Scientist: This site on methylated-DNA--[protein]-cysteine S-methyltransferase, a DNA repair protein, mixes tryptophans with serines, amides and positively charged side chains. How does a 70-residue minibinder cover the greasy parts while satisfying the polar ones?

The target is: MSTEKAKPDREWAKNVWKVVADIPPGHVLTYGDVARLSGLPRAARRVSQAMSWAPKKLKLPWHRVINAQGKISIPEDSPWHRKQKELLQDEGVVFLNGKVDLDRYGYRGAVDRLLWGEPHDLA

The starting binder is: QDEEELAFNYMILAGYIEEYAEENPDPEEVKKLKKALKEVSSSYRKMRIFLDWMNNPDMTVDELLEKLAQ

Predicted starting complex, target first:
Amino acid sequence: MSTEKAKPDREWAKNVWKVVADIPPGHVLTYGDVARLSGLPRAARRVSQAMSWAPKKLKLPWHRVINAQGKISIPEDSPWHRKQKELLQDEGVVFLNGKVDLDRYGYRGAVDRLLWGEPHDLA
Amino acid sequence: QDEEELAFNYMILAGYIEEYAEENPDPEEVKKLKKALKEVSSSYRKMRIFLDWMNNPDMTVDELLEKLAQ
């Protein structure tokens, strides 16, 4: 039998794509933040699934998604780790001991909207 | 663009495995997944197999590792 990948709820995956696409340069979201903003707060690993289904033409800024510890998930000895780190550093993100300060570099407008239901400050 | 796609897919799998580990606390299984991920980082075919595992709830980790060994 043919092995075809299962697709998630189409609306959910599109929400993930929108959330990731909206992360501005120099800011990050965690996988958990993306899941919460997409309407499924306990589905962080499904963020990866949804991103894997994204059309290439969207050119999602995938490098702006990091883990809950503020770290790049790719192992440090991989050239792909350095690739993601350099993309973020080119946008002004500072790493200290391999971690990004999520309070400083987190996309606060999106997180505030989720927590309070209204944008606190979109600028 | 092929290099960008590999980096993208590797980031996706690395993030997925970290979240998988939080939900499935078998540290030996997680260790095998992380080792396998490092070994496939330059192979488009093996990377695709890994992505198929991520997206197929019926495929076990043992089945993934067997396919990657071929």

Colleague: Mostly with its first helix, which runs from target W62 and W80 to target R45. All structures and binding outcomes here come from computation rather than measurement. Each variant is compared with the parent sequence, the best design so far.

Scientist: Take E to L at position 5, A to L at 7, F to I at 8 and M to F at 11. Gain, loss or neutral?

Colleague: Neutral, as predicted by the model, so the parent sequence stays. In the first helix, F11 reaches further, to target M51, V65 and Q84, and L7 adds target K83. However, L5 gives up the salt bridge to target K56, and I8 loses target M51. These changes may cancel.

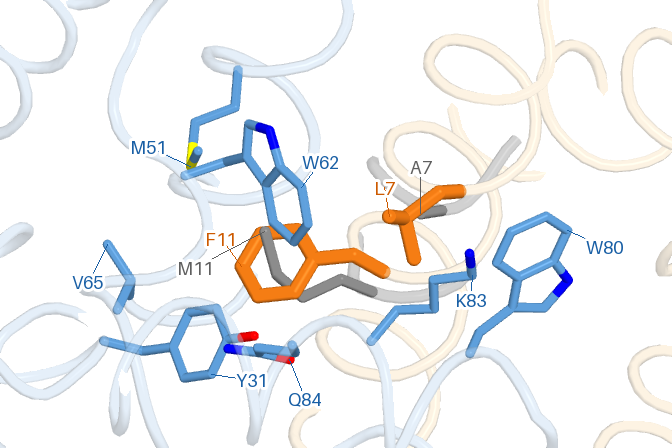
M to F at 11 and A to L at 7, old side chains gray and new orange, with target residues including W62 and W80 in blue. Only one of the repeated predictions is pictured each time, with dashes for its possible hydrogen bonds; the text follows the consensus of the predictions, so the two can differ.

Scientist: Rate E to V at position 4, E to T at 19 and S to E at 41: helps, hurts or neutral?

Colleague: Helps, in the prediction, and this becomes the parent sequence. On the second helix, the longer E41 adds a hydrogen bond to target S78 and touches target P79. That may explain the gain, since V4 still only grazes target W62 and T19 still meets target A44 and R45.

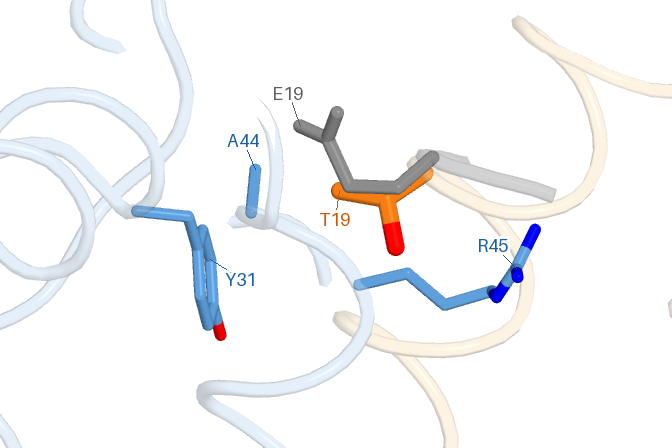
E to T at 19, beside target Y31, A44 and R45.

Scientist: Does F to M at position 8, with K to S at 38, weaken or strengthen binding?

Colleague: It strengthens predicted binding, and both edits carry forward. M8 keeps target W62 but leaves target M51, while S38 drops a marginal contact with target D77. Binder I12 and E41 gain contact with target S52 and W80 respectively, so the binder may settle better overall.

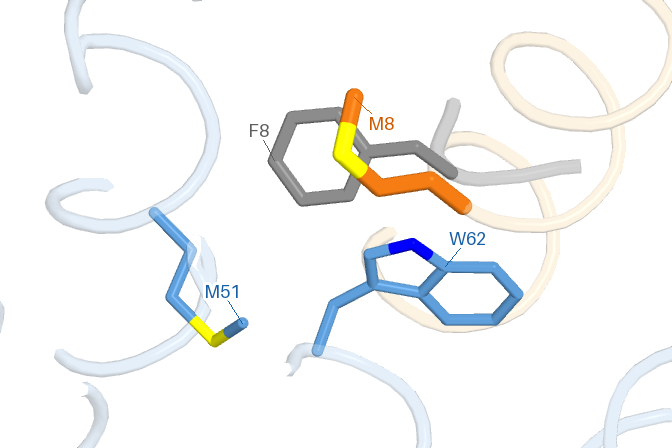
F to M at 8, beside target M51 and W62.

Scientist: Is binding gained or reduced with V to E at position 4, L to M at 6, E to D at 18 and Y to V at 20?

Colleague: Gained, by the model, giving a new parent sequence. The E4 carboxylate forms a hydrogen bond to target W62 and a salt bridge to target K83, neither possible for valine. The shorter D18 keeps its hydrogen bonds to target N67 and S73, M6 stays against target W80, and V20 remains peripheral. No single edit can be credited.

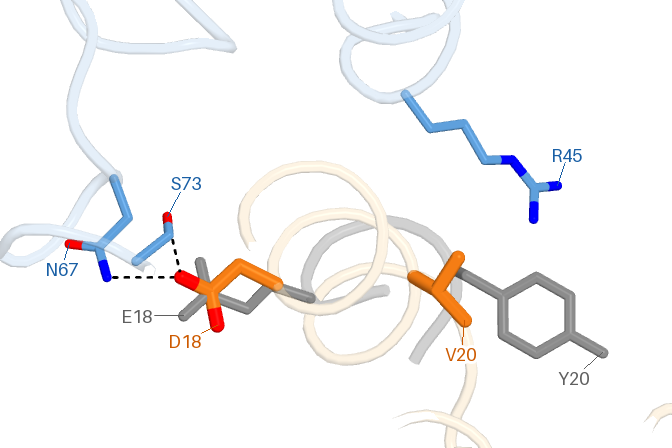
E to D at 18 and Y to V at 20, with target R45, N67 and S73.

Scientist: Could A to L at position 7, I to V at 12 and A to H at 14 weaken the interaction?

Colleague: Yes, a large loss is predicted. V12 keeps the same partners and H14 adds target P75, but L7 loses target W62, and binder E4 lets go of target W62 and K83. Larger side chains replacing the alanines may shift the helix.

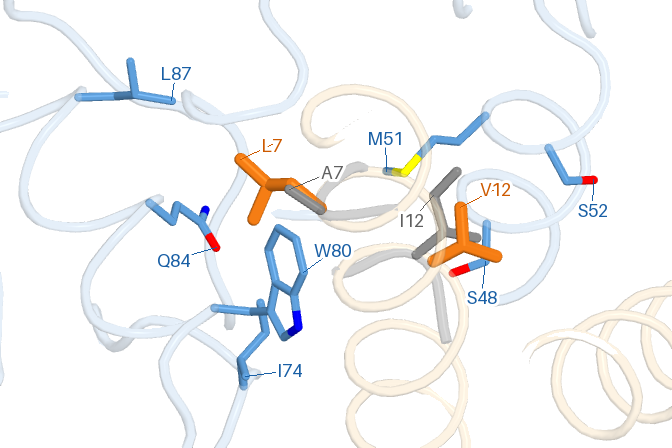
I to V at 12 and A to L at 7, with target residues including S48, M51 and W80.

Scientist: I'm thinking about E to D at position 5 and Y to E at 10. Worth it?

Colleague: Probably not; binding is predicted to fall. D5 still pairs with target K56, and E10 still meets target I74 and W80, but a carboxylate probably suits those nonpolar neighbours less than a ring does. Binder E41 also loses its hydrogen bond to target S78.

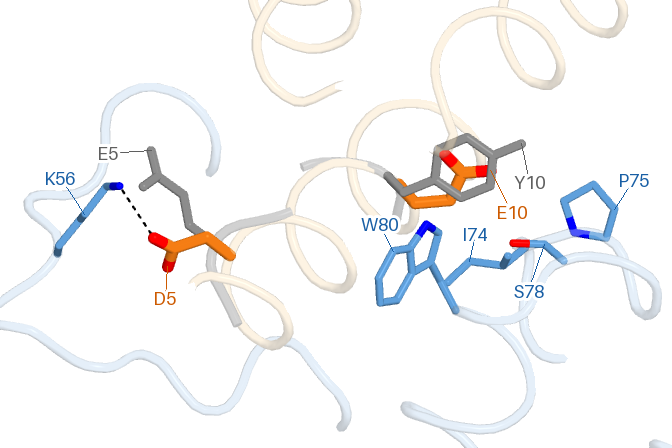
Y to E at 10 and E to D at 5, near target K56, I74 and W80.

Scientist: How would you label M to Y at position 8 with N to E at 55: gain, loss or neutral?

Colleague: A predicted loss. Y8 adds a hydrogen bond to the backbone of target M51. On the third helix, though, E55 trades hydrogen bonds with target Q49 and S52 for a bond to target W53, possibly a poor exchange.

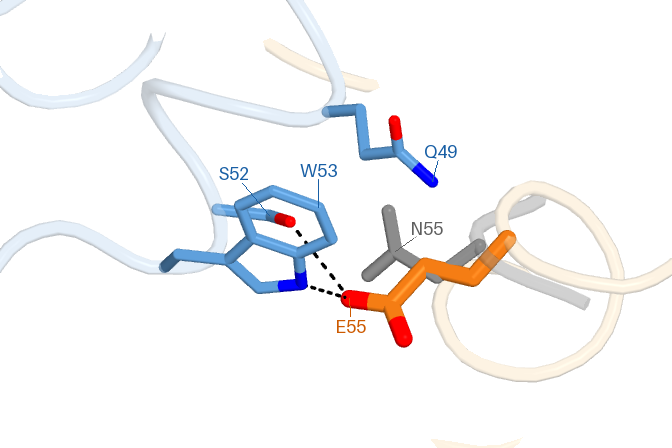
N to E at 55, beside target Q49, S52 and W53.

Scientist: Does I to Y at position 12, with E to A at 41, help, hurt or neither?

Colleague: It hurts modelled binding. The bulky Y12 reaches target W62 but no longer rests against target S48, though their backbone hydrogen bond survives. A41 has no carboxylate to bond with target S78. Either edit could be responsible.

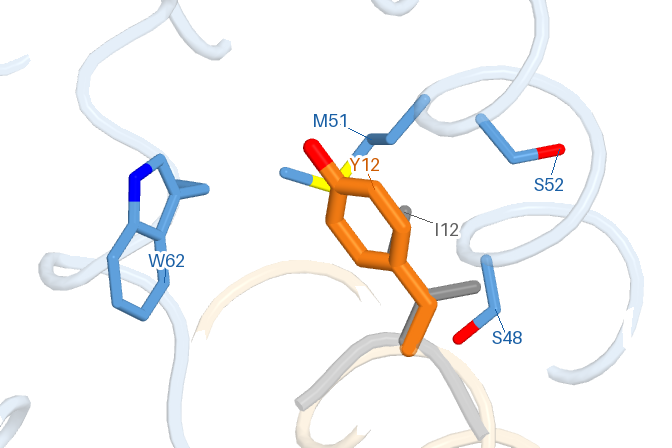
I to Y at 12, among target S48, M51, S52 and W62.

Scientist: Weaker or stronger with A to T at position 14 and Y to E at 16?

Colleague: Much weaker, the model says. T14 gains a hydrogen bond to target S73 and E16 a salt bridge to target R45. Yet binder D18 loses target S73, and binder positions 12 and 16 lose their backbone hydrogen bonds to target S48. New polar contacts may be displacing more useful ones.

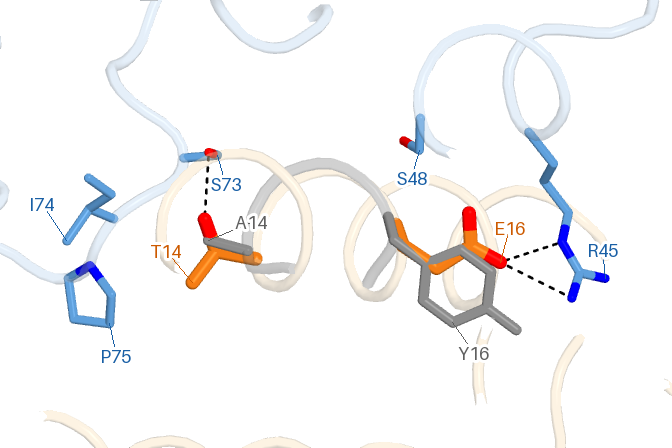
A to T at 14 and Y to E at 16, near target R45, S48 and S73.

Scientist: Do we gain or lose binding with M to A at position 11 and S to K at 38?

Colleague: A gain is predicted, and this becomes the parent sequence. A11 keeps target W62 and I74 while giving up target Y31, and K38 has no stable partner. The contacts don't explain the gain, though alanine favors helices and may fit more easily.

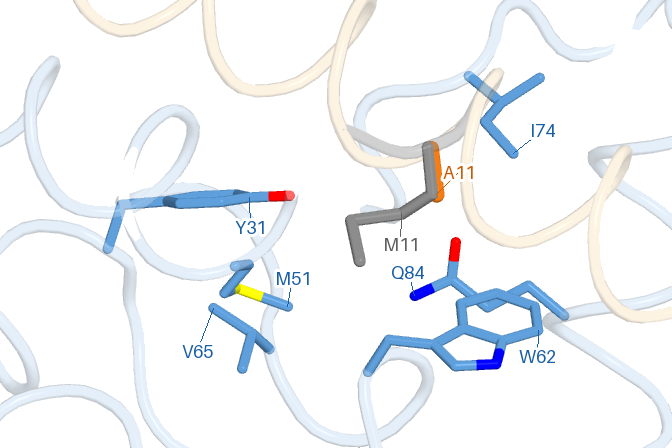
M to A at 11, with target residues including Y31, W62 and I74.

Scientist: Might T to D at position 19 and E to A at 41 weaken binding?

Colleague: Yes, that is the prediction. D19 keeps target Y31, A44 and R45 as neighbours without forming a salt bridge. A41 retains the backbone hydrogen bond to target W80 but loses the bond to target S78, a plausible cause.

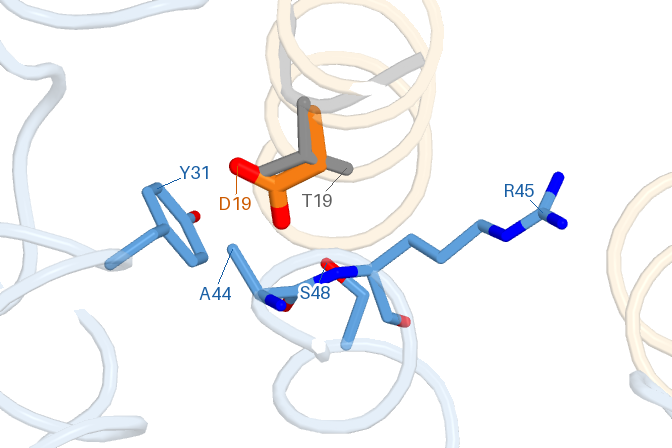
T to D at 19, beside target Y31, A44, R45 and S48.

Scientist: Is D to N at position 18, with L to S at 37, worth making?

Colleague: Probably not; computed binding falls sharply. Although similar in shape to aspartate, N18 loses the hydrogen bonds to target N67 and S73. On the second helix, the small, polar S37 loses leucine's contact with target P75. Both may matter.

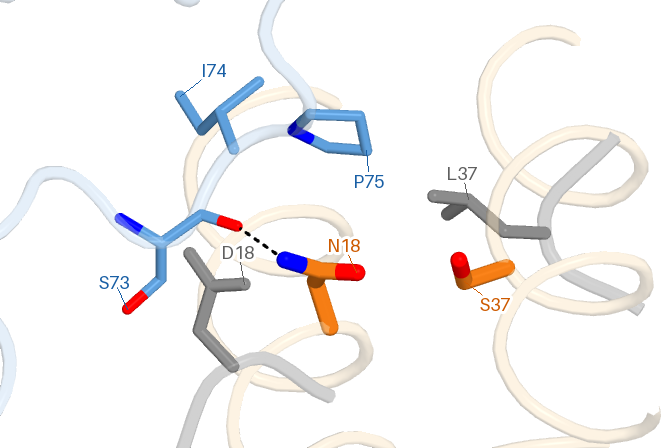
D to N at 18 and L to S at 37, near target S73, I74 and P75, with the old binder overlaid on the new pose.

Scientist: Gain, loss or neutral for G to T at position 15, T to F at 19, E to I at 23 and M to V at 54?

Colleague: A loss, in the model. T15 hydrogen-bonds to target Y31, but F19 leaves that residue, I23 cannot form the salt bridge to target R45, and V54 no longer lies against target S48 and Q49. Binder I12 and Y16 also lose their backbone bonds to target S48, perhaps because replacing glycine crowds the helix.

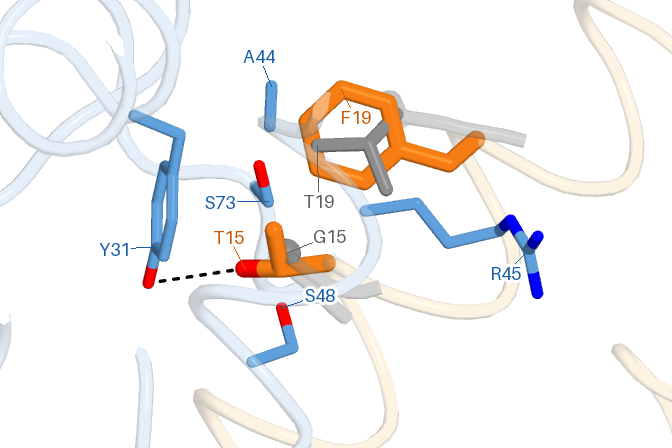
T to F at 19 and G to T at 15, near target Y31, A44 and R45.

Scientist: How do you rate A to M at position 14, E to Y at 23 and M to G at 54?

Colleague: They hurt predicted binding badly. M14 loses target I74 despite being larger, Y23 loses the salt bridge to target R45, and G54 swaps its contacts with target S48 and Q49 for a backbone bond to target R45. Binder L37 also leaves target P75, which may reflect crowding by M14.

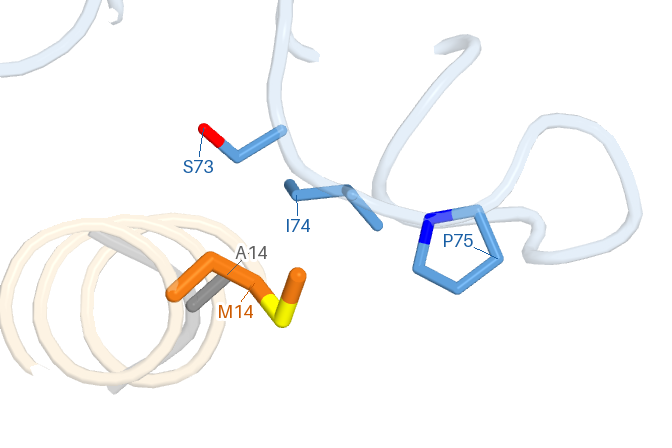
A to M at 14, beside target S73, I74 and P75.

Scientist: Do E to H at position 4 and E to R at 22 weaken or strengthen binding?

Colleague: Neither; predicted binding is about steady, and the parent sequence stays. H4 keeps the hydrogen bond to target W62 without the salt bridge to target K83, while R22 settles against target A68. That bridge may be dispensable, or the new contact may compensate.

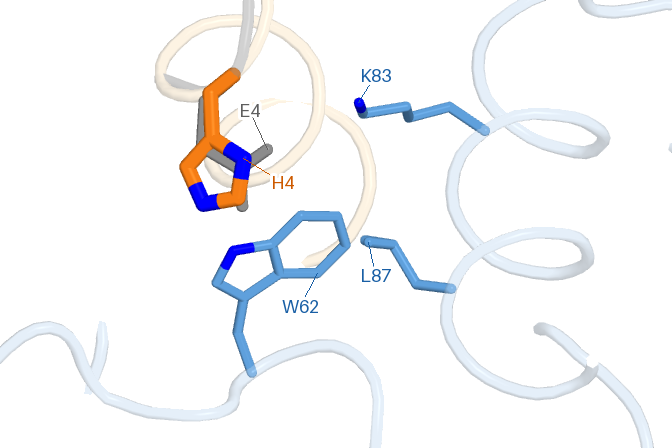
E to H at 4, beside target W62, K83 and L87.

Scientist: Is binding gained or reduced with E to D at position 3, A to E at 7, Y to I at 16 and N to S at 55?

Colleague: Greatly reduced, in the prediction. E7 puts a charge against target W62 and W80, which is probably costly. The shorter D3 only brushes target W80, S55 loses the hydrogen bond to target S52, and both I16 and binder I12 lose backbone bonds to target S48.

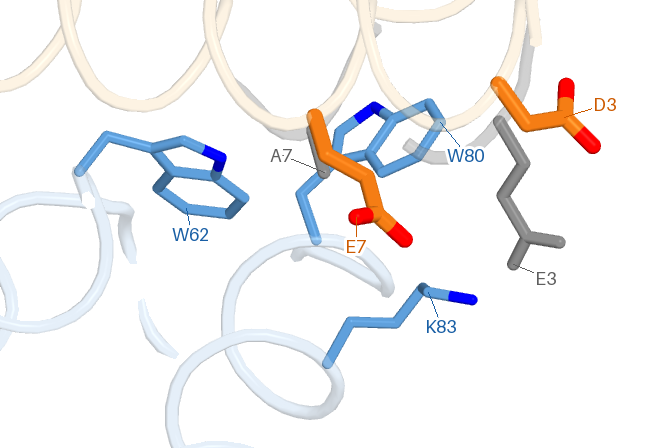
A to E at 7 and E to D at 3, with target W62, W80 and K83.

Scientist: Could E to R at position 3, Y to V at 16 and E to P at 23 weaken the interaction?

Colleague: Yes, weaker binding is expected. R3 largely leaves target W80, and P23 removes the salt bridge to target R45. V16 still touches target R45 and S48, but the backbone bonds to the latter vanish again. Valine and proline may also unsettle the helix.

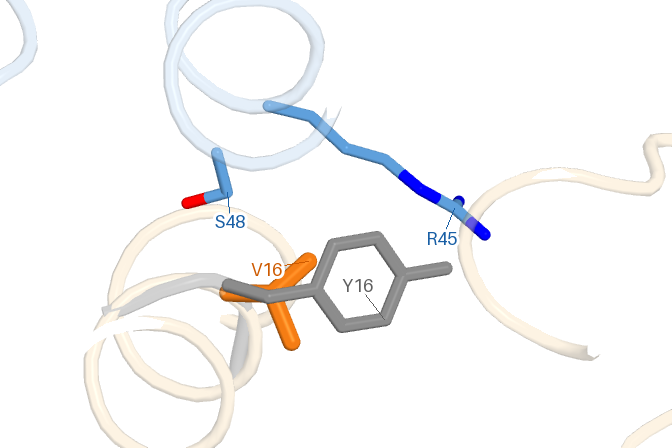
Y to V at 16, beside target R45 and S48.

Scientist: What about E to L at position 5 and E to N at 41? Worth it?

Colleague: Probably not; a drop in binding is predicted. L5 touches target K56 but cannot pair with its charge. N41 is polar yet loses the hydrogen bond to target S78, suggesting that glutamate's reach or charge matters.

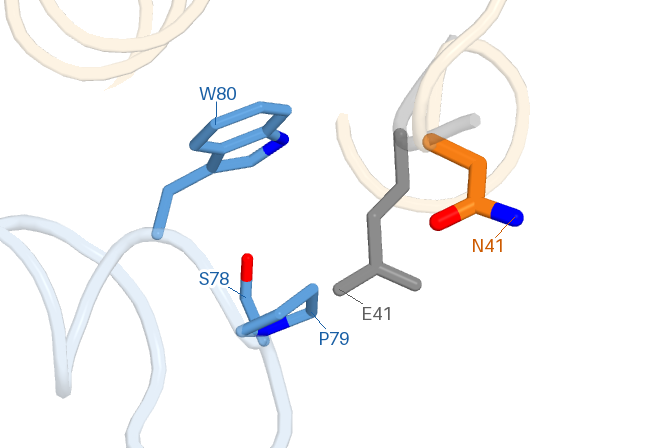
E to N at 41, beside target S78, P79 and W80.

Scientist: Which design comes out best overall?

Colleague: The parent sequence that took M to A at position 11 and S to K at 38. Its predicted binding is far better than the starting design's, and its interface is modelled with confidence. It carries M6, M8, A11, D18, T19, V20 and E41, while E4 and K38 are back as they began.

Its sequence is: QDEEEMAMNYAILAGYIDTVAEENPDPEEVKKLKKALKEVESSYRKMRIFLDWMNNPDMTVDELLEKLAQ

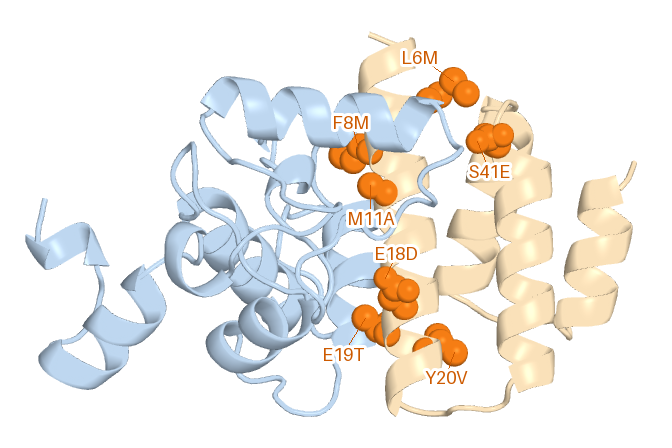
The final complex, with the target pale blue, the binder pale orange and side chains that differ from the start as orange spheres.

Scientist: So what does this target want from a binder?

Colleague: The edits come in groups, so each preference is an inference. The predictions favor a first helix with small alanines at 7, 11 and 14, facing target W62, W80 and I74, flanked by the larger M6, M8, Y10, I12 and Y16. Position 11 seems to tolerate more bulk, whereas every variant enlarging 14 fares far worse.

Around that core they favor carboxylates: D18 for target N67 and S73, E41 for target S78, E23 for target R45 and, less certainly, E4 and E5 for target K83 and K56. From the other helices, nonpolar L37 and M54 cover target P75 and Q49, and the N55 amide bonds to target S52.

They disfavor acids at binder positions 7 and 10, replacing Y16 or E41, and edits that cost the backbone hydrogen bonds to target S48, even when new contacts appear in exchange.